Designing a small helical binder for a Crp/Fnr family regulator

How does a small protein cover a greasy surface that is studded with charges? This site on a Crp/Fnr family transcriptional regulator from Rubinisphaera is largely helical, with leucines, isoleucines and methionines lying beside arginines and acidic residues. A binder has to bury the nonpolar side chains without leaving the charged ones stranded.

The target sequence: MYECETNVANCPIFRDMSEQEREAVFQLCEIREFRRGVSVLIEGNDHPHGVWTIRSGHCEVVHQSPEVGEKQVNFLHSGAIFGEISFFDPRPHSATVRVVEPAELLFFPTEALTELQESQPRAAQQFILNMGRIMAQKLRRIDARLLAEMVVTAGLPSSR

The starting binder, 63 residues with three helices: MRRADPETVRRQSAAQEAILERLLEIARTGDAGRFAAEFREARDAIQARPGVSPEDFDRFYEA

A model of the two together, with the target as the first chain:
Amino acid sequence: MYECETNVANCPIFRDMSEQEREAVFQLCEIREFRRGVSVLIEGNDHPHGVWTIRSGHCEVVHQSPEVGEKQVNFLHSGAIFGEISFFDPRPHSATVRVVEPAELLFFPTEALTELQESQPRAAQQFILNMGRIMAQKLRRIDARLLAEMVVTAGLPSSR
Amino acid sequence: MRRADPETVRRQSAAQEAILERLLEIARTGDAGRFAAEFREARDAIQARPGVSPEDFDRFYEA
Repeated sequence: MYECETNVANCPIFRDMSEQEREAVFQLCEIREFRRGVSVLIEGNDHPHGVWTIRSGHCEVVHQSPEVGEKQVNFLHSGAIFGEISFFDPRPHSATVRVVEPAELLFFPTEALTELQESQPRAAQQFILNMGRIMAQKLRRIDARLLAEMVVTAGLPSSR
Repeated sequence: MRRADPETVRRQSAAQEAILERLLEIARTGDAGRFAAEFREARDAIQARPGVSPEDFDRFYEA
């Protein structure tokens, strides 16, 4: 769907916020534009941490495997969020996120959360809940992918 | 040659949903530090499962 692309208020980071709360979060965001081929996150780098939202355009997520080289592990559309895990658990990035067509991204830096908690504590609480929903969904997907690989490797009937 | 029997799948699905419910409970409090700690525990529990390749997990984790 293109809801985030057509109206930034529909981006998942703003879910269940009032207009005032959305504005408080948005004012702390940086708007970044990227041309095709630019890496937003680079595997192994310990960049400044923050939450990225794809407002328009598309990104691919790639990982370097010793056996096969670069492998695409995901494709991210408008409305997708990335960097949220390292926002709460800072560590070198485990994958590269690269723009595959011209994109506009919103960046909410880690440092902005403290400022939001002071100026608009209800927006900060909702932001954390919105990130929690997204991160929980990612864990569900990781778990499902890992279970699916177990079933495929066994080559046996499964409960599906 | 791993095999996912129905009982194992059912047990893992129930455990996953319990983890997700707890993460959301904590997220609603607005306590970012506690949420981050609980998220890391959930991540570690998935990674510790028998048959999970560190490379496969890392590949999916940031994606």

Every structure and binding effect described here is a computational prediction, not a measurement. Each mutant carries one or more swaps in the binder and is compared with the parent, the best design up to that point.

1. Is binding diminished in the Ala32→His/Arg49→Asn/Glu55→Gln mutant? In the parent, Ala32 rests on the target's Ile128, Arg49 forms a salt bridge with its Asp143, and Glu55 grazes its His63. Yes, predicted binding is diminished, so the parent stays. His32 adds a hydrogen bond to the target's Phe87 backbone and packs more widely, but Asn49 and Gln55 hold nothing. Losing the salt bridge may outweigh the histidine's gains.

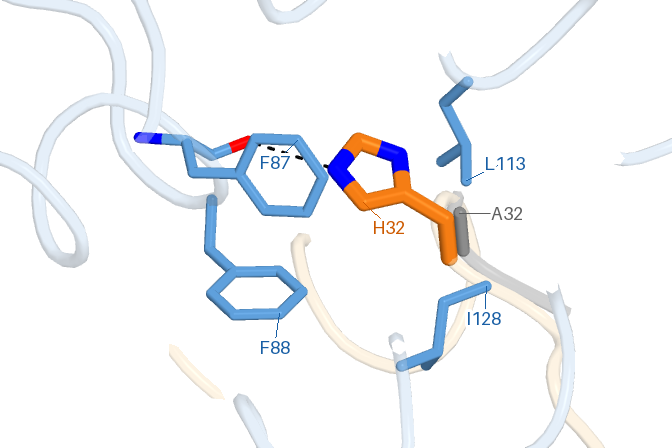
Ala32→His beside the target's Phe87, Phe88, Leu113 and Ile128, with the old side chain gray, the new one orange and target residues blue. Only one of the repeated predictions is pictured each time, with dashes for its possible hydrogen bonds; the text goes by what most predictions agree on, which may be fewer bonds.

2. Is it true that Arg2→Glu, at an N-terminal residue that only brushes the target's Ala154, would leave binding unaffected? No, binding is predicted to rise, and this mutant becomes the parent. Glu2 has no lasting contact with the target, so the contacts do not explain the gain.

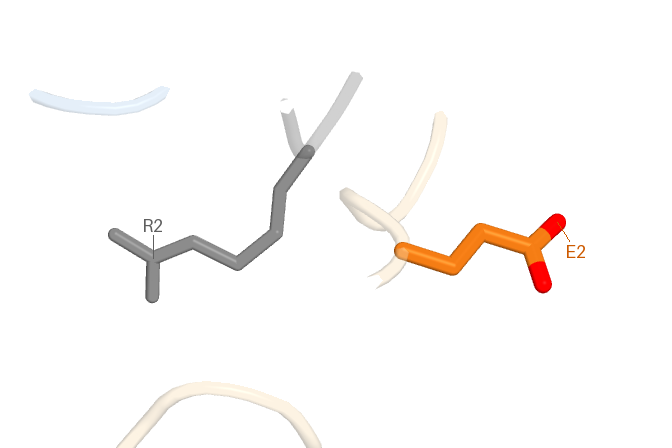
Arg2→Glu, with the old binder overlaid on the new pose and no target residue near enough to draw.

3. Suppose Gln16→Leu/Phe60→Leu were introduced, where Gln16 in helix 1 lies against the target's Asp143 and Phe60 in helix 3 covers its Ile142, Arg145, Leu146 and Glu149. What would happen? Predicted binding improves, and both swaps are carried forward. Leu16 still meets Asp143, while Leu60 keeps only Ile142 and Leu146. A smaller side chain may suit that nonpolar pair, though neither swap is tested alone.

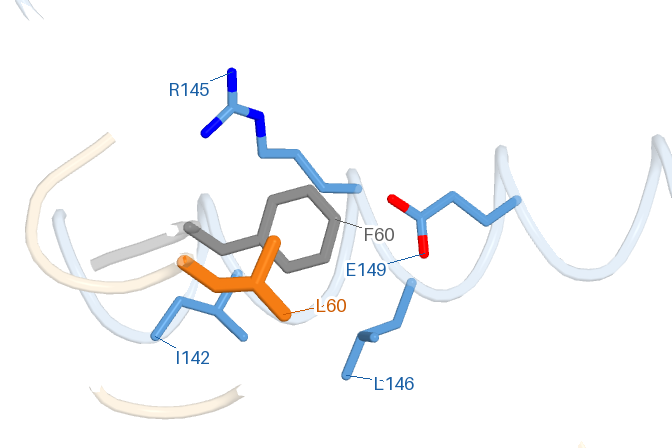
Phe60→Leu with the target's Ile142, Arg145, Leu146 and Glu149.

4. Following Glu17→Asp/Arg28→Trp/Phe39→Ile/Glu62→Gln, how does the binder compare with the parent? The old residues respectively touch the target's Arg140; Gln125 and Leu129; Ile85, Met135 and Leu139; and Asn74. It binds worse in the model and is set aside. Asp17 and Trp28 preserve their contacts, and Gln62 adds a hydrogen bond to the target's Ser94. Ile39, however, reaches only Met135, which suggests that it underfills the space left by the ring in helix 2.

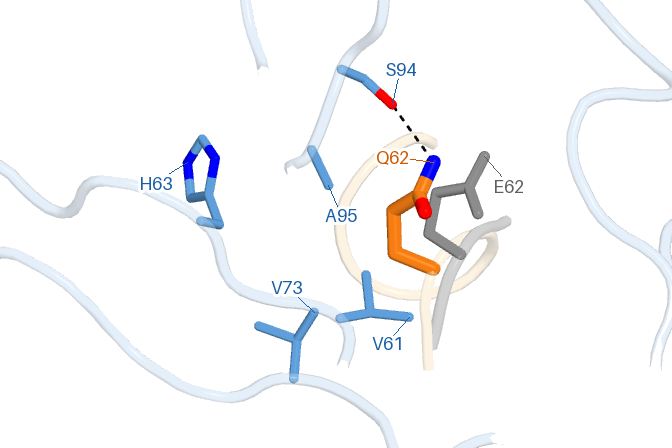
Glu62→Gln among the target's Val61, His63, Val73, Ser94 and Ala95.

5. What's the verdict on Met1→Val, at a chain end with no stable hold on the target? Indifferent: no real change is predicted, and the parent stands. Val1 is just as detached, probably leaving its side chain little to influence.

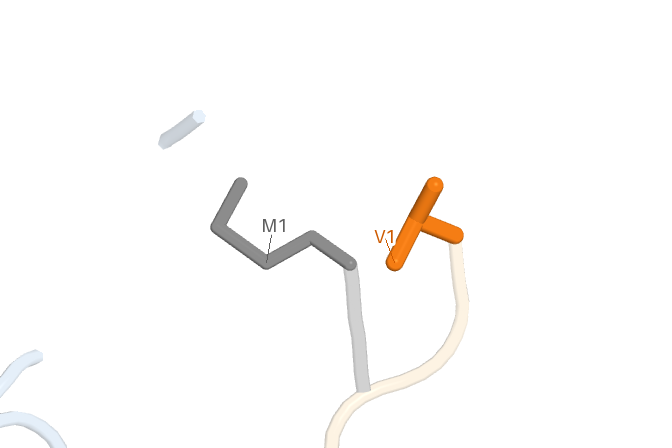
Met1→Val, with the old binder overlaid on the new pose and no target residue within drawing range.

6. Does Ala4→Val diminish binding, given that Ala4 in the N-terminal loop skims the target's Met150 and Ala154? No, computed binding is about the same, and the parent is retained. Val4 does settle against Met150, but this small nonpolar contact at the edge seems to add little.

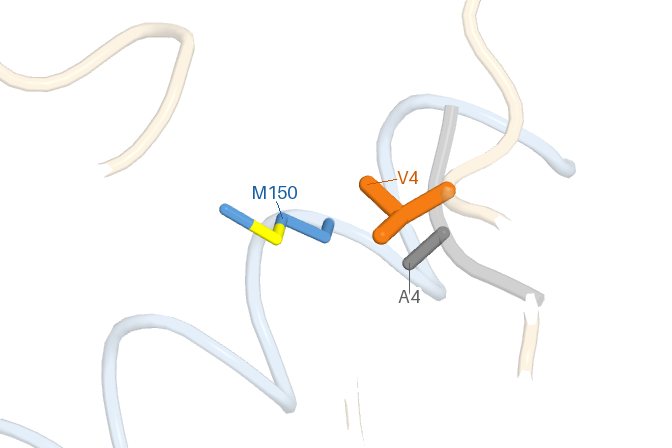
Ala4→Val next to the target's Met150.

7. Would Leu24→Arg/Arg28→Glu/Leu60→Phe/Ala63→Ile leave binding unaffected? Leu24 sits on the target's Gly132 and Arg133, Arg28 on its Gln125 and Leu129, and Leu60 on its Ile142 and Leu146, while Ala63 bonds through the backbone to its Arg141. No, predicted binding drops sharply, and the mutant is discarded. Glu28 keeps its contacts, Phe60 regains its earlier ones, and Ile63 moves to the target's Asn74. Arg24 loses the leucine's packing, and a positive charge so near the target's Arg133 is a plausible culprit.

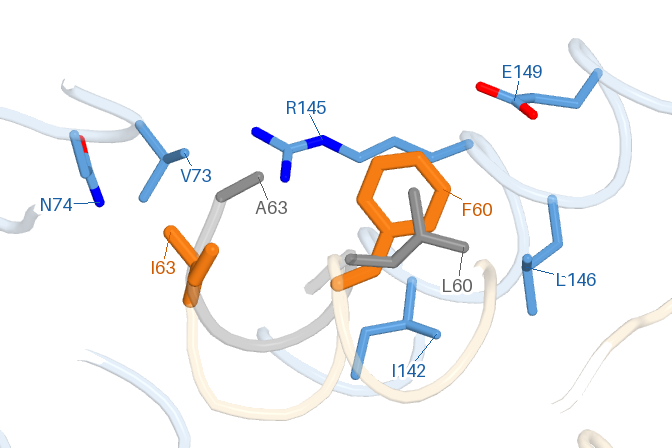
Leu60→Phe and Ala63→Ile with the target's Val73, Asn74, Ile142, Arg145, Leu146 and Glu149.

8. What would happen with Ala4→Ser/Glu17→Ser/Arg59→His/Tyr61→Phe? Ala4 is marginal and Arg59 unengaged, but Glu17 pairs with the target's Arg140, and Tyr61 hydrogen-bonds to its Glu84 amid Ile85, Lys138, Leu139 and Ile142. Binding is expected to weaken, so the parent remains. Ser4 stays marginal and His59 finds the target's His63 and Val73, while Ser17 loses the salt bridge. Phe61 lacks the hydroxyl that reached Glu84, and these polar losses may explain the decline.

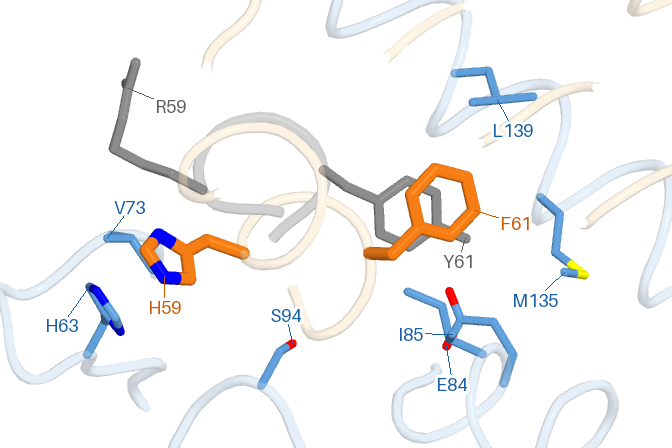
Tyr61→Phe and Arg59→His with the target's His63, Val73, Glu84, Ile85, Ser94, Met135 and Leu139.

9. How does Ala4→Val/Arg49→Tyr/Ala63→Ser compare with the parent, in which Ala4 hardly touches the target, Arg49 pairs with its Asp143 and Ala63 bonds to its Arg141? It is predicted to bind better and becomes the new parent. Tyr49, in the loop after helix 2, hydrogen-bonds to Asp143 and also covers the target's Leu146 and Met150, serving both polar and greasy neighbors. Ser63 adds a backbone bond to the target's Asn74. Val4 did little alone, so the other swaps are the likelier contributors.

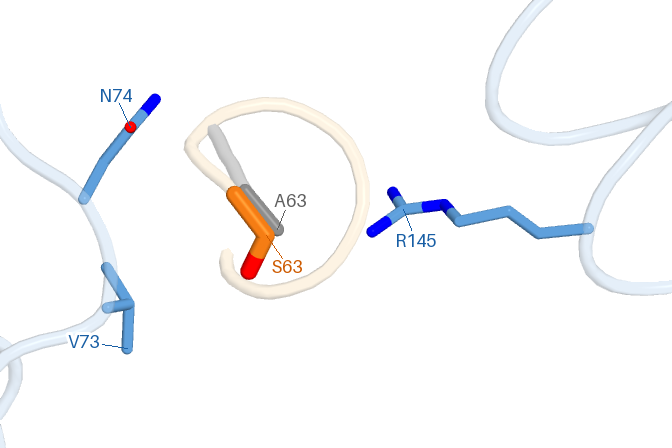
Ala63→Ser near the target's Val73, Asn74 and Arg145.

10. What's the verdict on Ala42→Arg/Tyr49→Leu/Ser63→Pro? Ala42 grazes the target's Leu139, Tyr49 spans its Asp143, Leu146 and Met150, and Ser63 bonds to its Asn74 and Arg141. Unfavorable: predicted binding is much weaker, and the swaps are dropped. The pose shifts, Arg42 and Leu49 make no steady contact, and Pro63 gives up Arg141 to lodge against the target's Val61, Phe82 and Val97. That new packing apparently cannot repay the lost anchors.

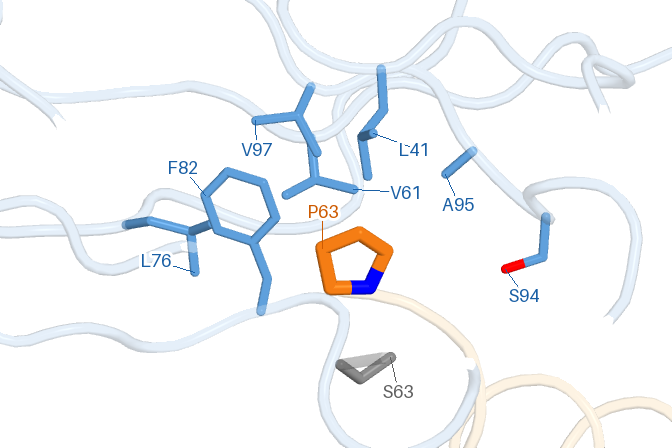
Ser63→Pro, with the old binder overlaid on the new pose, among target residues including Val61, Phe82 and Val97.

11. Is binding diminished by Leu20→Gly/Ala42→Ser/Tyr61→Ile? Leu20 packs against the target's Leu139 and Arg140, Ala42 skims Leu139, and Tyr61 holds the target's Glu84 and its nonpolar surroundings. Yes, greatly in the prediction, so the parent is kept. Gly20 scarcely reaches the target, Ser42 has no firm contact, and Ile61 keeps some packing but loses Glu84. Glycine probably leaves a hollow and may also loosen helix 1.

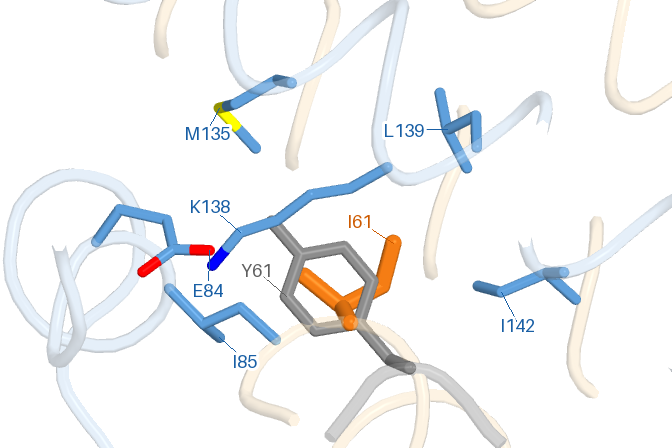
Tyr61→Ile with the target's Glu84, Ile85, Met135, Lys138, Leu139 and Ile142.

12. Is it true that Leu16→His/Phe39→Tyr would leave binding unaffected, with Leu16 now on the target's Asp143 and Phe39 on its Ile85, Met135 and Leu139? No, modelled binding falls, and the parent stays. His16 gains a hydrogen bond to Asp143 as the binder's Ser13 loses one, and Tyr39 keeps the same neighbors. The polar exchange may bring no net gain, while a hydroxyl could be costly in that greasy patch.

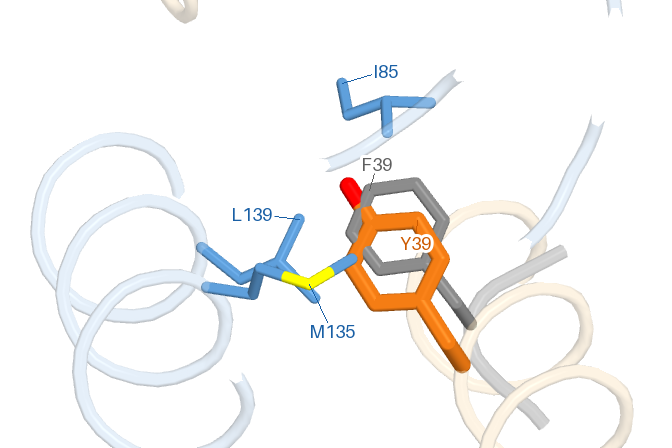
Phe39→Tyr against the target's Ile85, Met135 and Leu139.

13. Suppose Phe39→Trp were made alone, at the ring that covers the target's Ile85, Met135 and Leu139. What then? Little change is predicted, and Phe39 is retained. Trp39 meets the same residues, so the patch seems to accept a larger aromatic group without rewarding it.

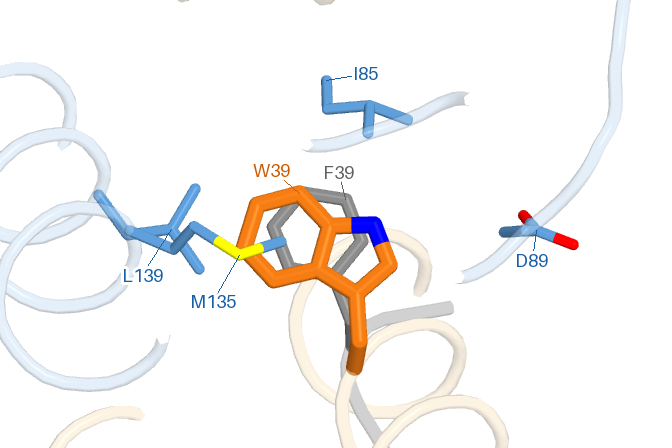
Phe39→Trp with the target's Ile85, Asp89, Met135 and Leu139.

14. Following Val9→Ile/Ser13→Ala/Glu17→Gln/Tyr61→Asn, how does the binder fare? Val9 packs on the target's Leu147 and Met150, and Ser13, Glu17 and Tyr61 bond to its Asp143, Arg140 and Glu84 respectively. It binds far worse in the model and goes no further. The helix 1 replacements all make only glancing contact. Asn61 hydrogen-bonds to the target's backbone from Gly83 to Ser86 but leaves Leu139 and Ile142. Those bonds probably cannot offset the lost ring and polar links.

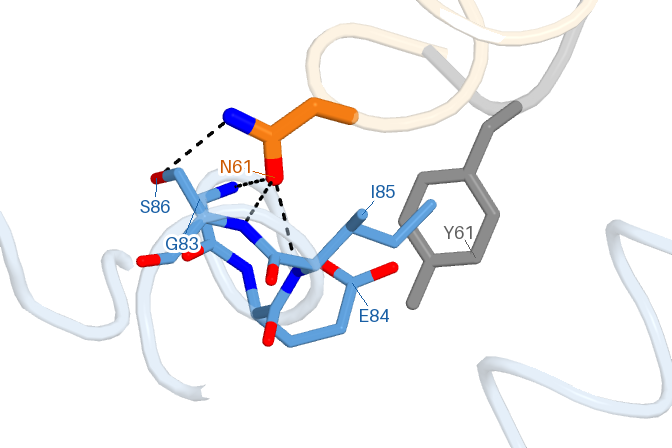
Tyr61→Asn, with the old binder overlaid on the new pose, beside the target's Gly83, Glu84, Ile85 and Ser86.

15. What's the verdict on Leu20→Phe/Phe39→Ile/Ala42→Trp/Ser63→His? The first three converge on the target's Leu139, Ala42 only lightly, and Ser63 bonds to its Asn74 and Arg141. Unfavorable: computed binding is far weaker, and the parent stands. The pose moves, with Phe20 leaving the target's Arg140 and Ile39 again losing Ile85 and Leu139. Trp42 finds no partner, and His63 trades Arg141 for the target's Val61 and Val97. Redistributing so much bulk may spoil the fit.

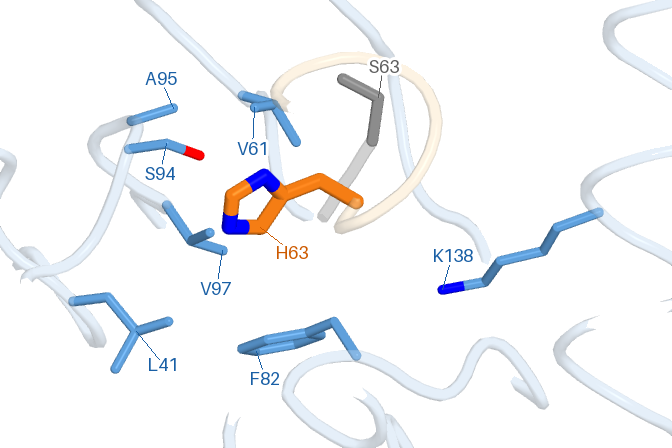
Ser63→His, with the old binder overlaid on the new pose, among target residues including Val61, Phe82 and Val97.

16. Does Thr29→Ser/Tyr49→Asp/Pro50→Asp/Glu62→Tyr diminish binding? Thr29 brushes the target's Gln125, Tyr49 holds its Asp143, Leu146 and Met150, Pro50 also lies on Met150, and Glu62 bonds to the target's Asn74. Yes, the predicted loss is large, and the mutant is set aside. Ser29 changes little, and Tyr62 adds packing on the target's Val61 and Ala95. Asp49 disengages and Asp50 sits near Asp143, so lost packing and charge repulsion are likely causes.

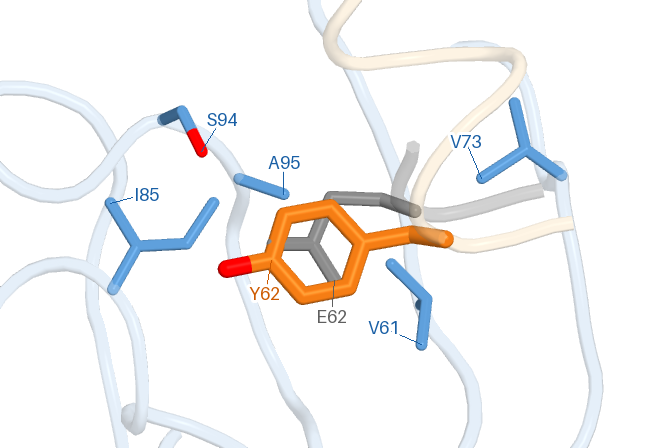
Glu62→Tyr with the target's Val61, Val73, Ile85, Ser94 and Ala95.

17. Would Met1→Val/Val9→Ala/Glu38→Ala/Gln47→Leu leave binding unaffected? Met1 now touches the target's Thr153 and Val9 its Leu147 and Met150, while Glu38 and Gln47 in helix 2 have no steady partners. No, predicted binding rises, making this the parent. Val1 packs on the target's Glu149 and Met150, and the binder's Val4 gains a backbone-to-backbone bond with Met150. Ala9 touches only lightly, and Ala38 and Leu47 remain unengaged. The smaller residue 9 may let the N-terminus settle closer, but no single swap can be credited.

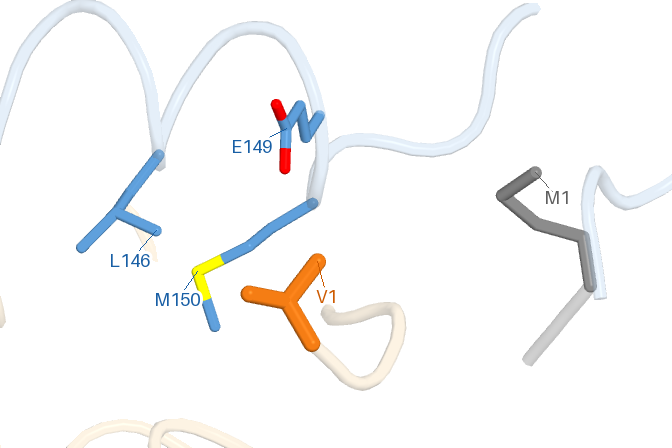
Met1→Val, with the old binder overlaid on the new pose, near the target's Leu146, Glu149 and Met150.

18. Suppose Glu17→Asn/Phe35→Ile were introduced, where Glu17 pairs with the target's Arg140 and Phe35 covers its Phe88, Ile128, Gly132 and Met135. What would happen? Predicted binding hardly changes, and the parent is kept. Asn17 loses the salt bridge, and Ile35 retains only Phe88 and Met135. The binder's Ala32 picks up Phe88 and Ile128, which may compensate. The salt bridge appears dispensable here, so it may not explain earlier losses either.

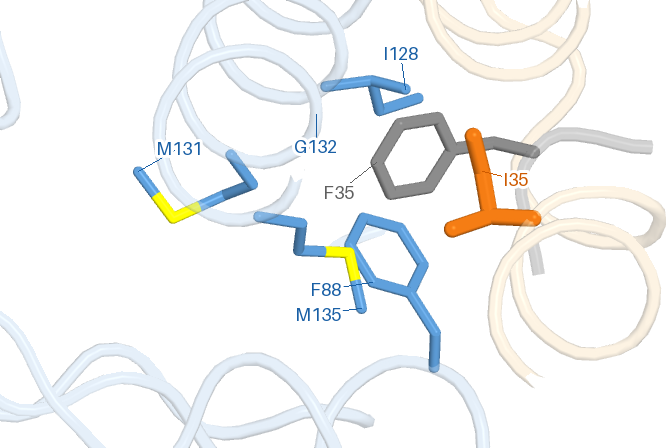
Phe35→Ile with the target's Phe88, Ile128, Met131, Gly132 and Met135.

The best design is mutant 17, which also inherits the swaps of mutants 2, 3 and 9. It is predicted to bind far better than the starting binder, with a confidently modelled interface.

Its sequence: VERVDPETARRQSAALEAILERLLEIARTGDAGRFAAAFREARDAILAYPGVSPEDFDRLYES

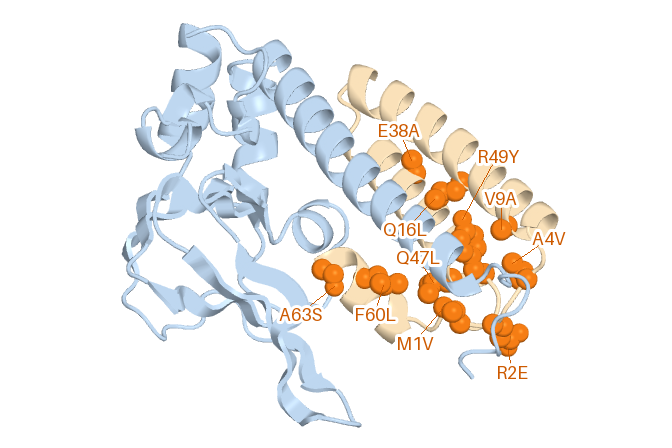
The final complex, with the target pale blue, the binder pale orange and side chains that differ from the start as orange spheres.

What does this target want from a binder? The predictions favor a nonpolar core, with the binder's Leu20 and Leu24 along the target helix from Gly132 to Arg140, and its Leu60 on the target's Ile142 and Leu146. Binder position 39 seems best served by phenylalanine or tryptophan over the target's Ile85, Met135 and Leu139, whereas position 35 can accept isoleucine in at least one combination.

Where charge borders grease, the predictions favor tyrosine. The binder's Tyr49 bonds to the target's Asp143 and Tyr61 to its Glu84, each also covering nonpolar neighbors. The binder's Ser13 gives Asp143 another partner, a small residue 63 reaches the target's Asn74 and Arg141 through its backbone, and valines at 1 and 4 lie on the target's Met150.

The predictions disfavor mutants that replace either tyrosine, put glycine at binder position 20 or arginine at 24, shrink 39 to isoleucine, add bulk at 42 or 63, or bring acidic loop residues near the target's Asp143. All these swaps came with others, so each is a caution rather than an isolated effect.